Scientist: The target is the head-tail connector protein from uncultured Alistipes sp.: MMETPTPAFVTLTQLKRQCNVDYDDDDETLLAMGAAAEDTVIRMTNRPVAELVEAGDGRLPASLAQAVLILAGGFYAKREPDATLADVEWLIRPWQAI

The starting nanobody, numbered straight along its chain, is: QVQLQESGGGLVQPGGSLRLSCAASGDISSIHLMGWYRQSPGKQRELVATITYVGVPYHVYSVKGRFTISRENAKNAWYLQMNSLKPEDTGVYYCHAGDEDGRDSWGQGTQVTVSS

Predicted structure:
């Protein structure tokens, strides 16, 4: 059984607050978008996660956590548009060999 | 409210081992983050290790390879296995829980003393 992707640091409560959602129907979508946003932001630092967690005293540093929430909110706002490879290339690029 | 109780501290010689335990009670369903911190004399409380809701552990550099955080969901507990203890590991160790709202709960602390 495939599990819904779940962010390690930001919470469903934070994601719902960011997106102004007060119902549960989108919980799995919010969690998946939060996980994608978290992966994107963390990889953009080009630092080991353990170093970020130490700097943030057990959590993500506040600016990175805010960046994750903003990015996830953007994903959520745009969840209906037709998607092309151009729309997602920036999510794929960190995994591409240099 | 989450209530946290540490146990397992004590006096140990350099090179020895201890296992700290944290038992959580109360509104435990809200726990999203679990950890261990320590406070050495004259210093600020510092992170030792954390384990996230998804079960991924993180250890600070100074204890990596010597300390291991783990959790036991069935008992609402998490642990810190401390091996190869050094005098600089001496301090009061606090268990920590973070909730869905970003609030922190702390135990009362357990003394760990590493001395010959």

Colleague: Every structure and outcome here is a computational prediction, not an assay result.

Scientist: In the first round, would Y to E at position 53 and D to Y at position 104 make the binder better?

Colleague: Probably not; it looks far worse. In the starting design, CDR2's Y53 rests against target T6, and CDR3's D104 forms a salt bridge with target R59. The variant has no reliable placement on the target. Tyrosine cannot replace that charge pairing, though either swap could be responsible.

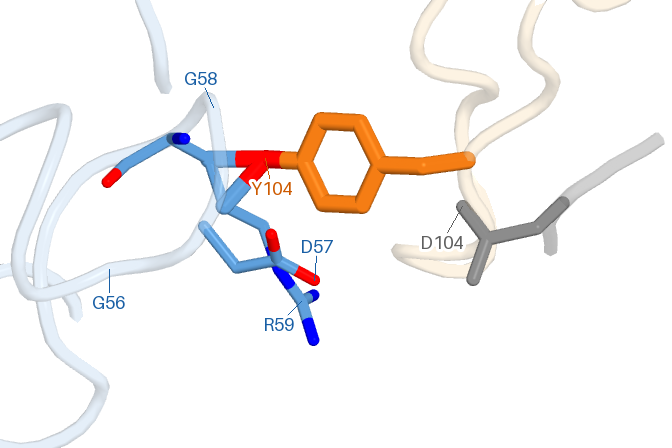
Binder D to Y at position 104 beside target D57, G58 and R59, with the old side chain gray, the new one orange and target residues blue. Only one of the repeated predictions is pictured each time, with dashes for its possible hydrogen bonds; some don't hold up in repeat predictions, and the text doesn't count them.

Scientist: Does binding get worse or better with I to L at position 31 and P to A at position 57?

Colleague: Most likely neither, so the incumbent stays. These CDR1 and CDR2 positions make no lasting target contact before or after. Elsewhere, binder E100 gains a hydrogen bond to the backbone of target T13, while binder T52 loses touch with target F9.

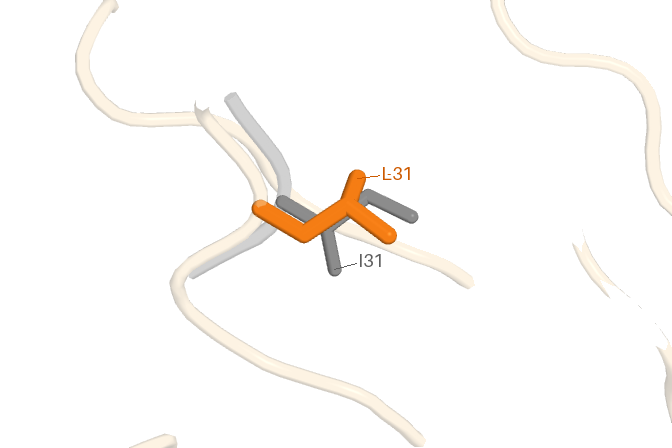
Binder I to L at position 31, with no target residue near enough to draw.

Scientist: With T to S at position 52 and Y to F at position 53, would the binder lose grip?

Colleague: Yes, its predicted grip loosens greatly. These CDR2 residues lie along a target loop, T52 against its A8 and F9, and Y53 against its T6. The swaps remove only a methyl and a hydroxyl, yet the binder's position becomes uncertain. Either group may matter.

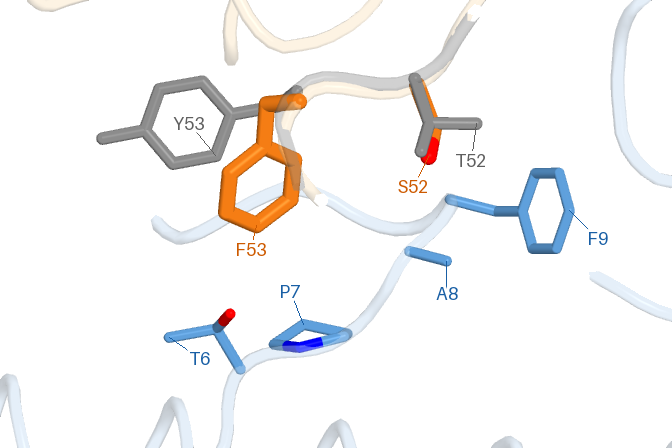
Binder T to S at position 52 and Y to F at position 53, with target T6 through F9.

Scientist: Is binding enhanced by E to N at position 100 and R to S at position 103?

Colleague: No, it is predicted to be greatly diminished, with no dependable docking. In the incumbent's CDR3, E100 leans on target T11 and hydrogen-bonds to it through the binder's backbone, while R103 only grazes target R59. Both swaps remove a charge, and their effects cannot be separated.

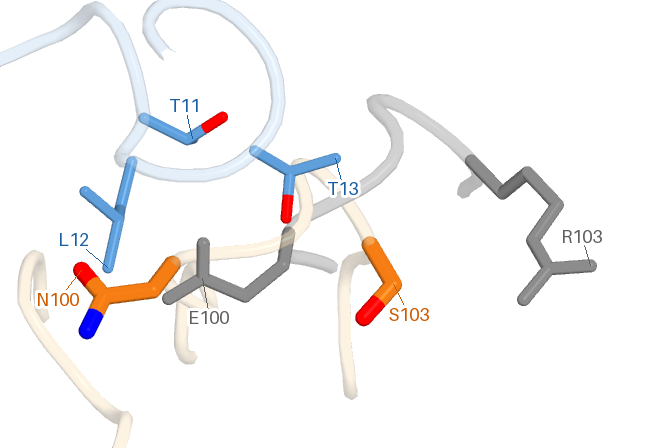
Binder E to N at position 100 and R to S at position 103, with target T11, L12 and T13.

Scientist: Claim: a variant with Y to F at position 58 and G to L at position 98 binds about as well as the incumbent. True or false?

Colleague: False; it is predicted to bind far worse. CDR2's Y58 covers a hydrophobic patch of target F9, V49, A50 and V53, and CDR3's G98 just brushes target R59. Phenylalanine keeps the ring and leucine adds bulk, but the variant finds no convincing fit to reveal which matters.

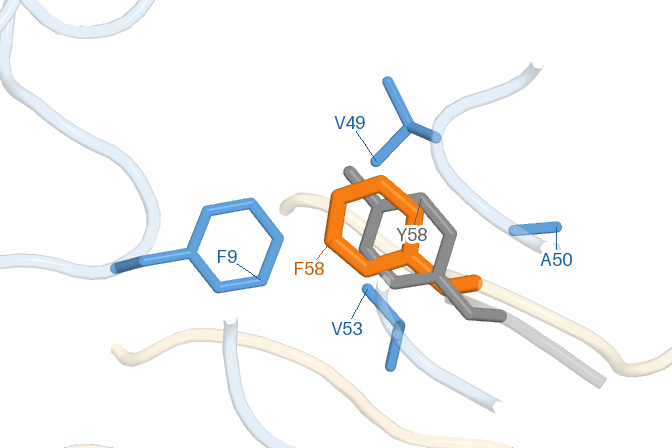
Binder Y to F at position 58, with target F9, V49, A50 and V53.

Scientist: Would H to K at position 32, H to R at position 59, G to D at position 98 and G to F at position 102 improve the binder?

Colleague: Probably not; it looks far worse. CDR1's H32 sits against target T11, CDR2's H59 skims target A50, and both CDR3 glycines skim target R59. With three new charges and a bulky ring, the complex is too uncertain to single out a cause.

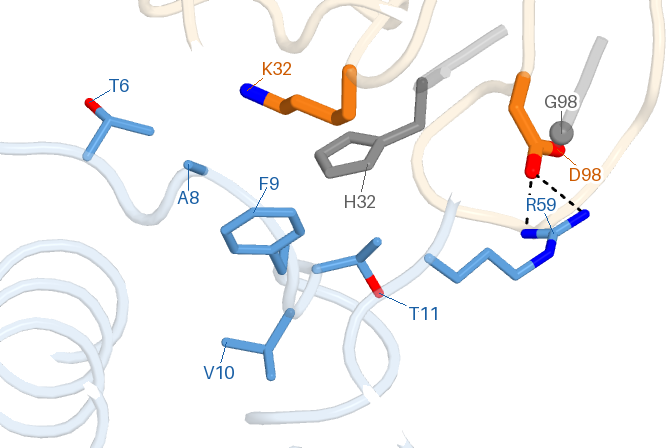
Binder H to K at position 32 and G to D at position 98, with target F9, V10, T11 and R59.

Scientist: Is binding worse or better with L to N at position 33 and G to L at position 98?

Colleague: Better, most likely, and this becomes the incumbent. In CDR1, L33 gives up its contact with target R59, and N33 hydrogen-bonds to the backbone of target A8. L98 now lies against that arginine, whose long hydrocarbon stem can suit leucine. Binder H32 also reaches target F9, and binder Y61's backbone bonds to target E54. Since L98 works here, the earlier setback may owe more to F58.

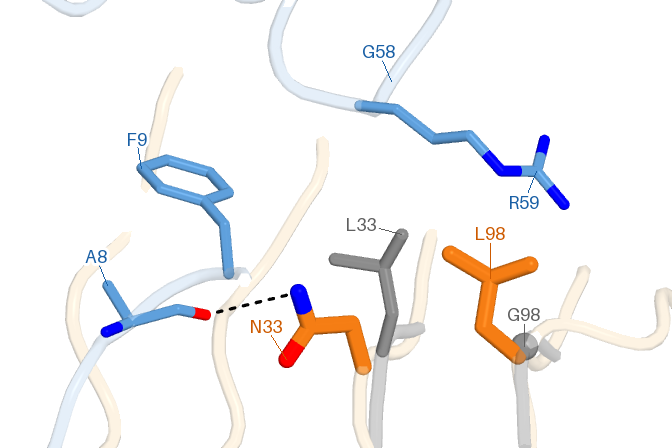
Binder L to N at position 33 and G to L at position 98, with target A8, F9, G58 and R59.

Scientist: Would T to V at position 52 and G to L at position 102 cost the binder grip?

Colleague: No, its predicted grip tightens, and both swaps carry forward. Valine resembles threonine in shape but is nonpolar, plausibly suiting target A8 and F9, which it still touches. L102 keeps glycine's backbone hydrogen bond to target R59 and adds contact with target Q14. Binder Y53 gains a backbone-to-backbone bond with target A8, while binder N33 loses its bond there.

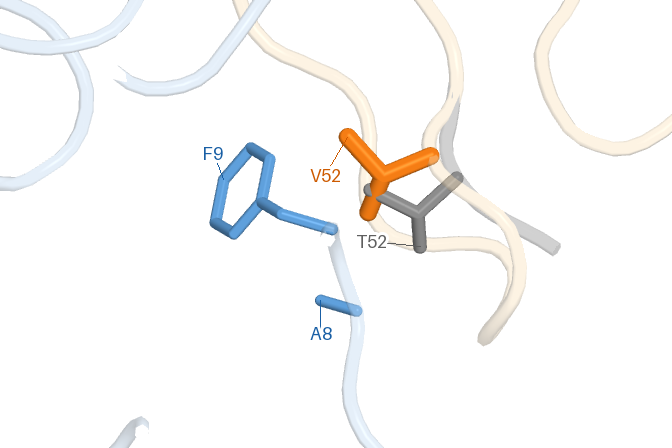
Binder T to V at position 52, with target A8 and F9.

Scientist: Do H to W at position 32 and E to D at position 100 enhance binding?

Colleague: No, predicted binding is greatly diminished. H32 touches target F9 and T11; W32 bonds to the backbone of target F9 and lies over its V10 and T11. But the shorter D100 drops glutamate's hydrogen bonds to target T13. Backbone bonds from binder L47 to target D57 and binder Y53 to target A8 also vanish, suggesting a wider disturbance.

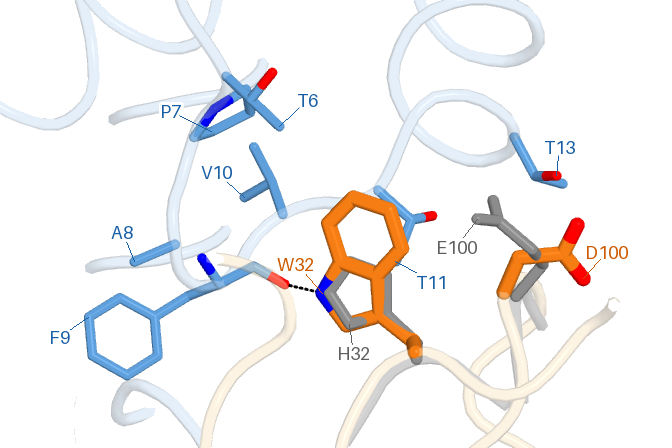
Binder H to W at position 32 and E to D at position 100, with target F9, V10, T11 and T13.

Scientist: Claim: H to Q at position 32, Y to E at position 58, L to N at position 98 and L to I at position 102 leave binding about equal. True or false?

Colleague: False; predicted binding is far worse, and no trustworthy arrangement emerges. The incumbent uses these residues against target F9 and T11, the V49 helix, R59 and Q14. Glutamate seems ill suited to that helix's hydrophobic face, but no swap is isolated.

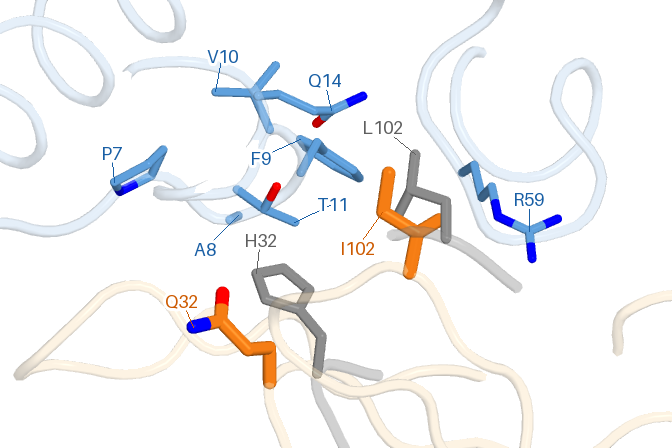
Binder H to Q at position 32 and L to I at position 102, with target F9, T11, Q14 and R59.

Scientist: Would H to F at position 32 and D to R at position 104 make a better binder?

Colleague: Probably not; it looks far worse, with no settled placement. Phenylalanine lacks histidine's polar nitrogens beside target F9 and T11. Arginine replaces the salt-bridge partner of target R59 with a like charge, a plausible source of repulsion.

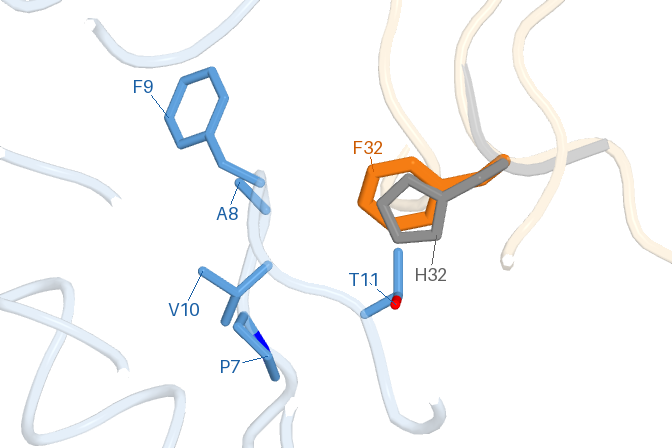
Binder H to F at position 32, overlaid on the incumbent's pose, with target F9, V10 and T11.

Scientist: Does binding get worse or better with H to W at position 32, Y to H at position 53, L to G at position 98 and E to D at position 100?

Colleague: Better, most likely, giving a new incumbent. W32 now hydrogen-bonds to the backbone at both target F9 and V10, and covers V10 and T11. The smaller H53 keeps tyrosine's contact with target T6 and backbone bond to A8, and also nestles against A8. G98 leaves target R59, which binder L102 now leans on. D100 again loses the bonds to target T13.

Scientist: How does that square with the earlier W32 and D100 round?

Colleague: The only differences are H53 and G98, so one or both account for the reversal. Smaller neighbors may let the tryptophan settle.

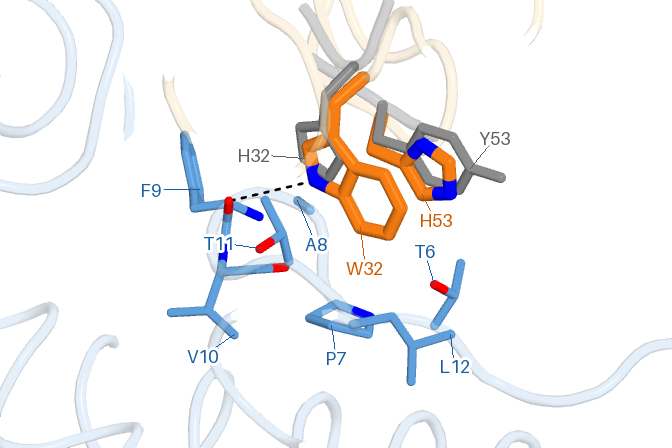
Binder H to W at position 32 and Y to H at position 53, with target T6 through T11.

Scientist: Would the binder lose grip with N to F at position 33, T to S at position 50, D to K at position 100 and D to E at position 101?

Colleague: Yes, its predicted grip loosens sharply, leaving its placement unclear. N33 and CDR2's T50 only graze target G58. In CDR3, D100's backbone bonds to target T11, and D101 forms a salt bridge with target R17. Reversing one charge and moving the other outward could upset that loop, though the other swaps may contribute.

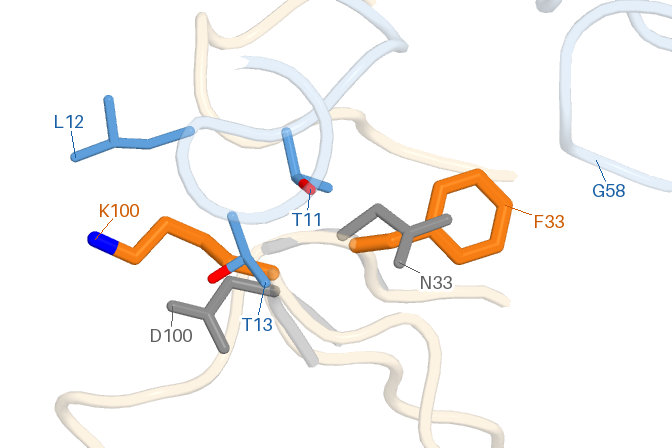
Binder N to F at position 33 and D to K at position 100, overlaid on the incumbent's pose, with target T11, T13 and G58.

Scientist: Is binding enhanced by Y to L at position 58 and D to E at position 100?

Colleague: No, it is predicted to be diminished. L58 keeps tyrosine's contacts with target V49 and V53, trading A50 for F9. E100 regains a hydrogen bond to target T13, which is evidently not enough. Leucine may cover the helix less well than the broad ring.

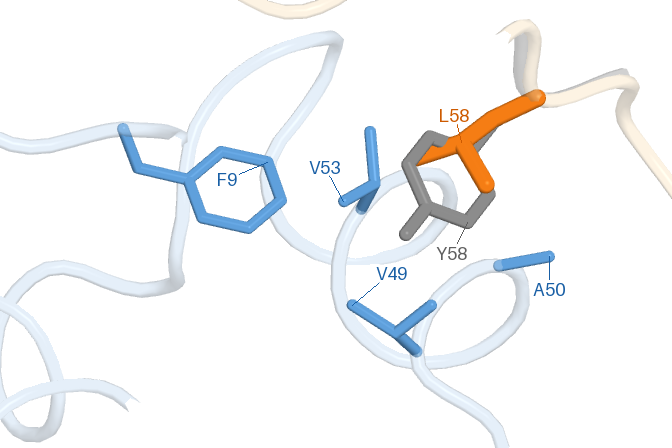
Binder Y to L at position 58, with target F9, V49, A50 and V53.

Scientist: Claim: W to Y at position 32 and L to Y at position 102 leave binding about equal. True or false?

Colleague: False; the variant is predicted to bind far worse. Y32 bonds to target F9's backbone but loses tryptophan's hold on V10. Y102 still touches target R59 but loses the backbone bond to it and the contact with target Q14. Framework L47 also releases target V53 and D57, so despite some new contacts, the binder appears to sit less well.

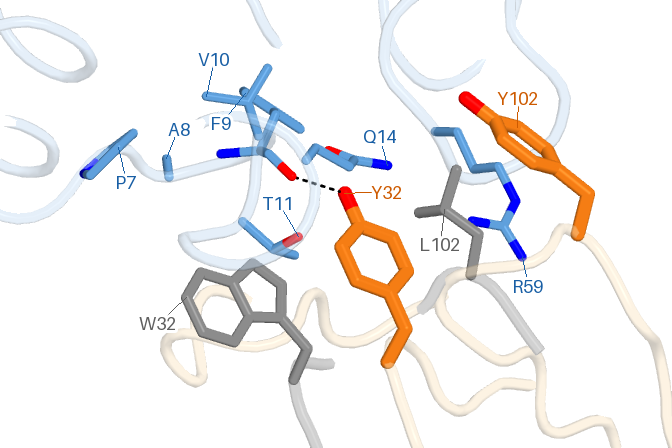
Binder W to Y at position 32 and L to Y at position 102, with target F9, V10, Q14 and R59.

Scientist: Would V to L at position 56 and P to A at position 57 improve the binder?

Colleague: Probably not; it looks unchanged, and the incumbent stays. Neither CDR2 position engages the target consistently, before or after.

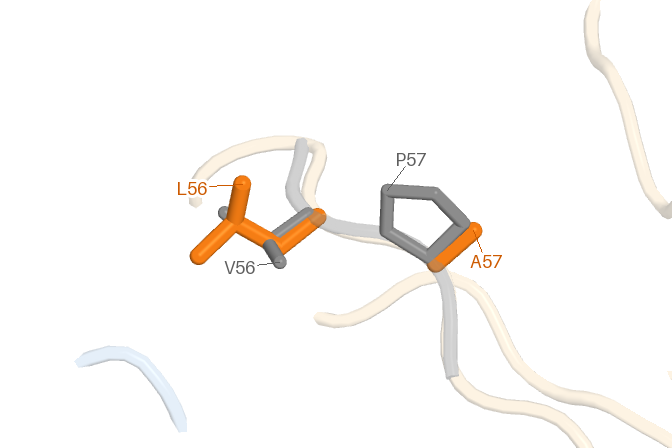
Binder V to L at position 56 and P to A at position 57, with no target residue near enough to draw.

Scientist: On this incumbent, is binding worse or better with I to L at position 31 and P to A at position 57?

Colleague: Most likely neither. Both positions again lack lasting target contacts, and neither swap is kept.

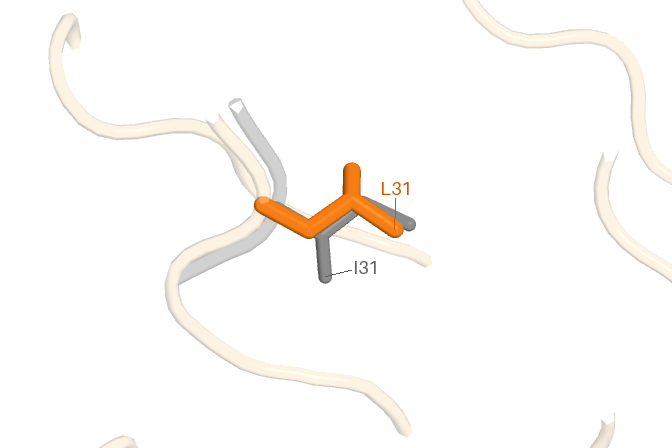
Binder I to L at position 31, with no target residue within drawing range.

Scientist: Which design is best overall?

Colleague: The incumbent carrying W32, N33, V52, H53, D100 and L102, with position 98 back to glycine. It is predicted to bind far better than the start, with a confidently modelled interface: QVQLQESGGGLVQPGGSLRLSCAASGDISSIWNMGWYRQSPGKQRELVATIVHVGVPYHVYSVKGRFTISRENAKNAWYLQMNSLKPEDTGVYYCHAGDDDLRDSWGQGTQVTVSS

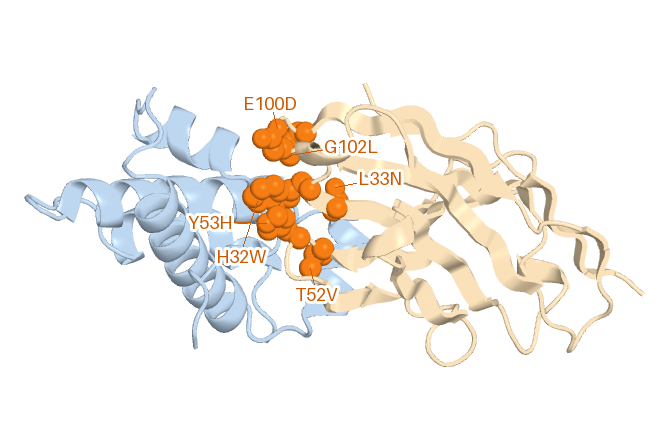
The whole final complex, target pale blue and binder pale orange, with side chains that differ from the start as orange spheres.

Scientist: What does this target want from a binder?

Colleague: Along the target's T6 to T11 loop, the predictions favor hydrogen bonds to the backbone plus close packing: tryptophan at binder position 32, valine at 52 and 54, and histidine at 53. They favor tyrosine at binder 58 over the hydrophobic helix face, with framework Y37, L47, V60 and Y61 holding the target from V53 to G58. In CDR3, they favor acids at 101 and 104 for target R17 and R59, leucine at 102 against target Q14 and R59, and a backbone bond from 100 to target T11.

The predictions disfavor variants that remove the acid at binder 100 or 104, replace Y58, or put an aromatic ring at 102, while conservative swaps at 31, 56 and 57 change little. Every swap comes with others, so these preferences are inferences, and W32 shows how much a residue's value can depend on the rest of the design.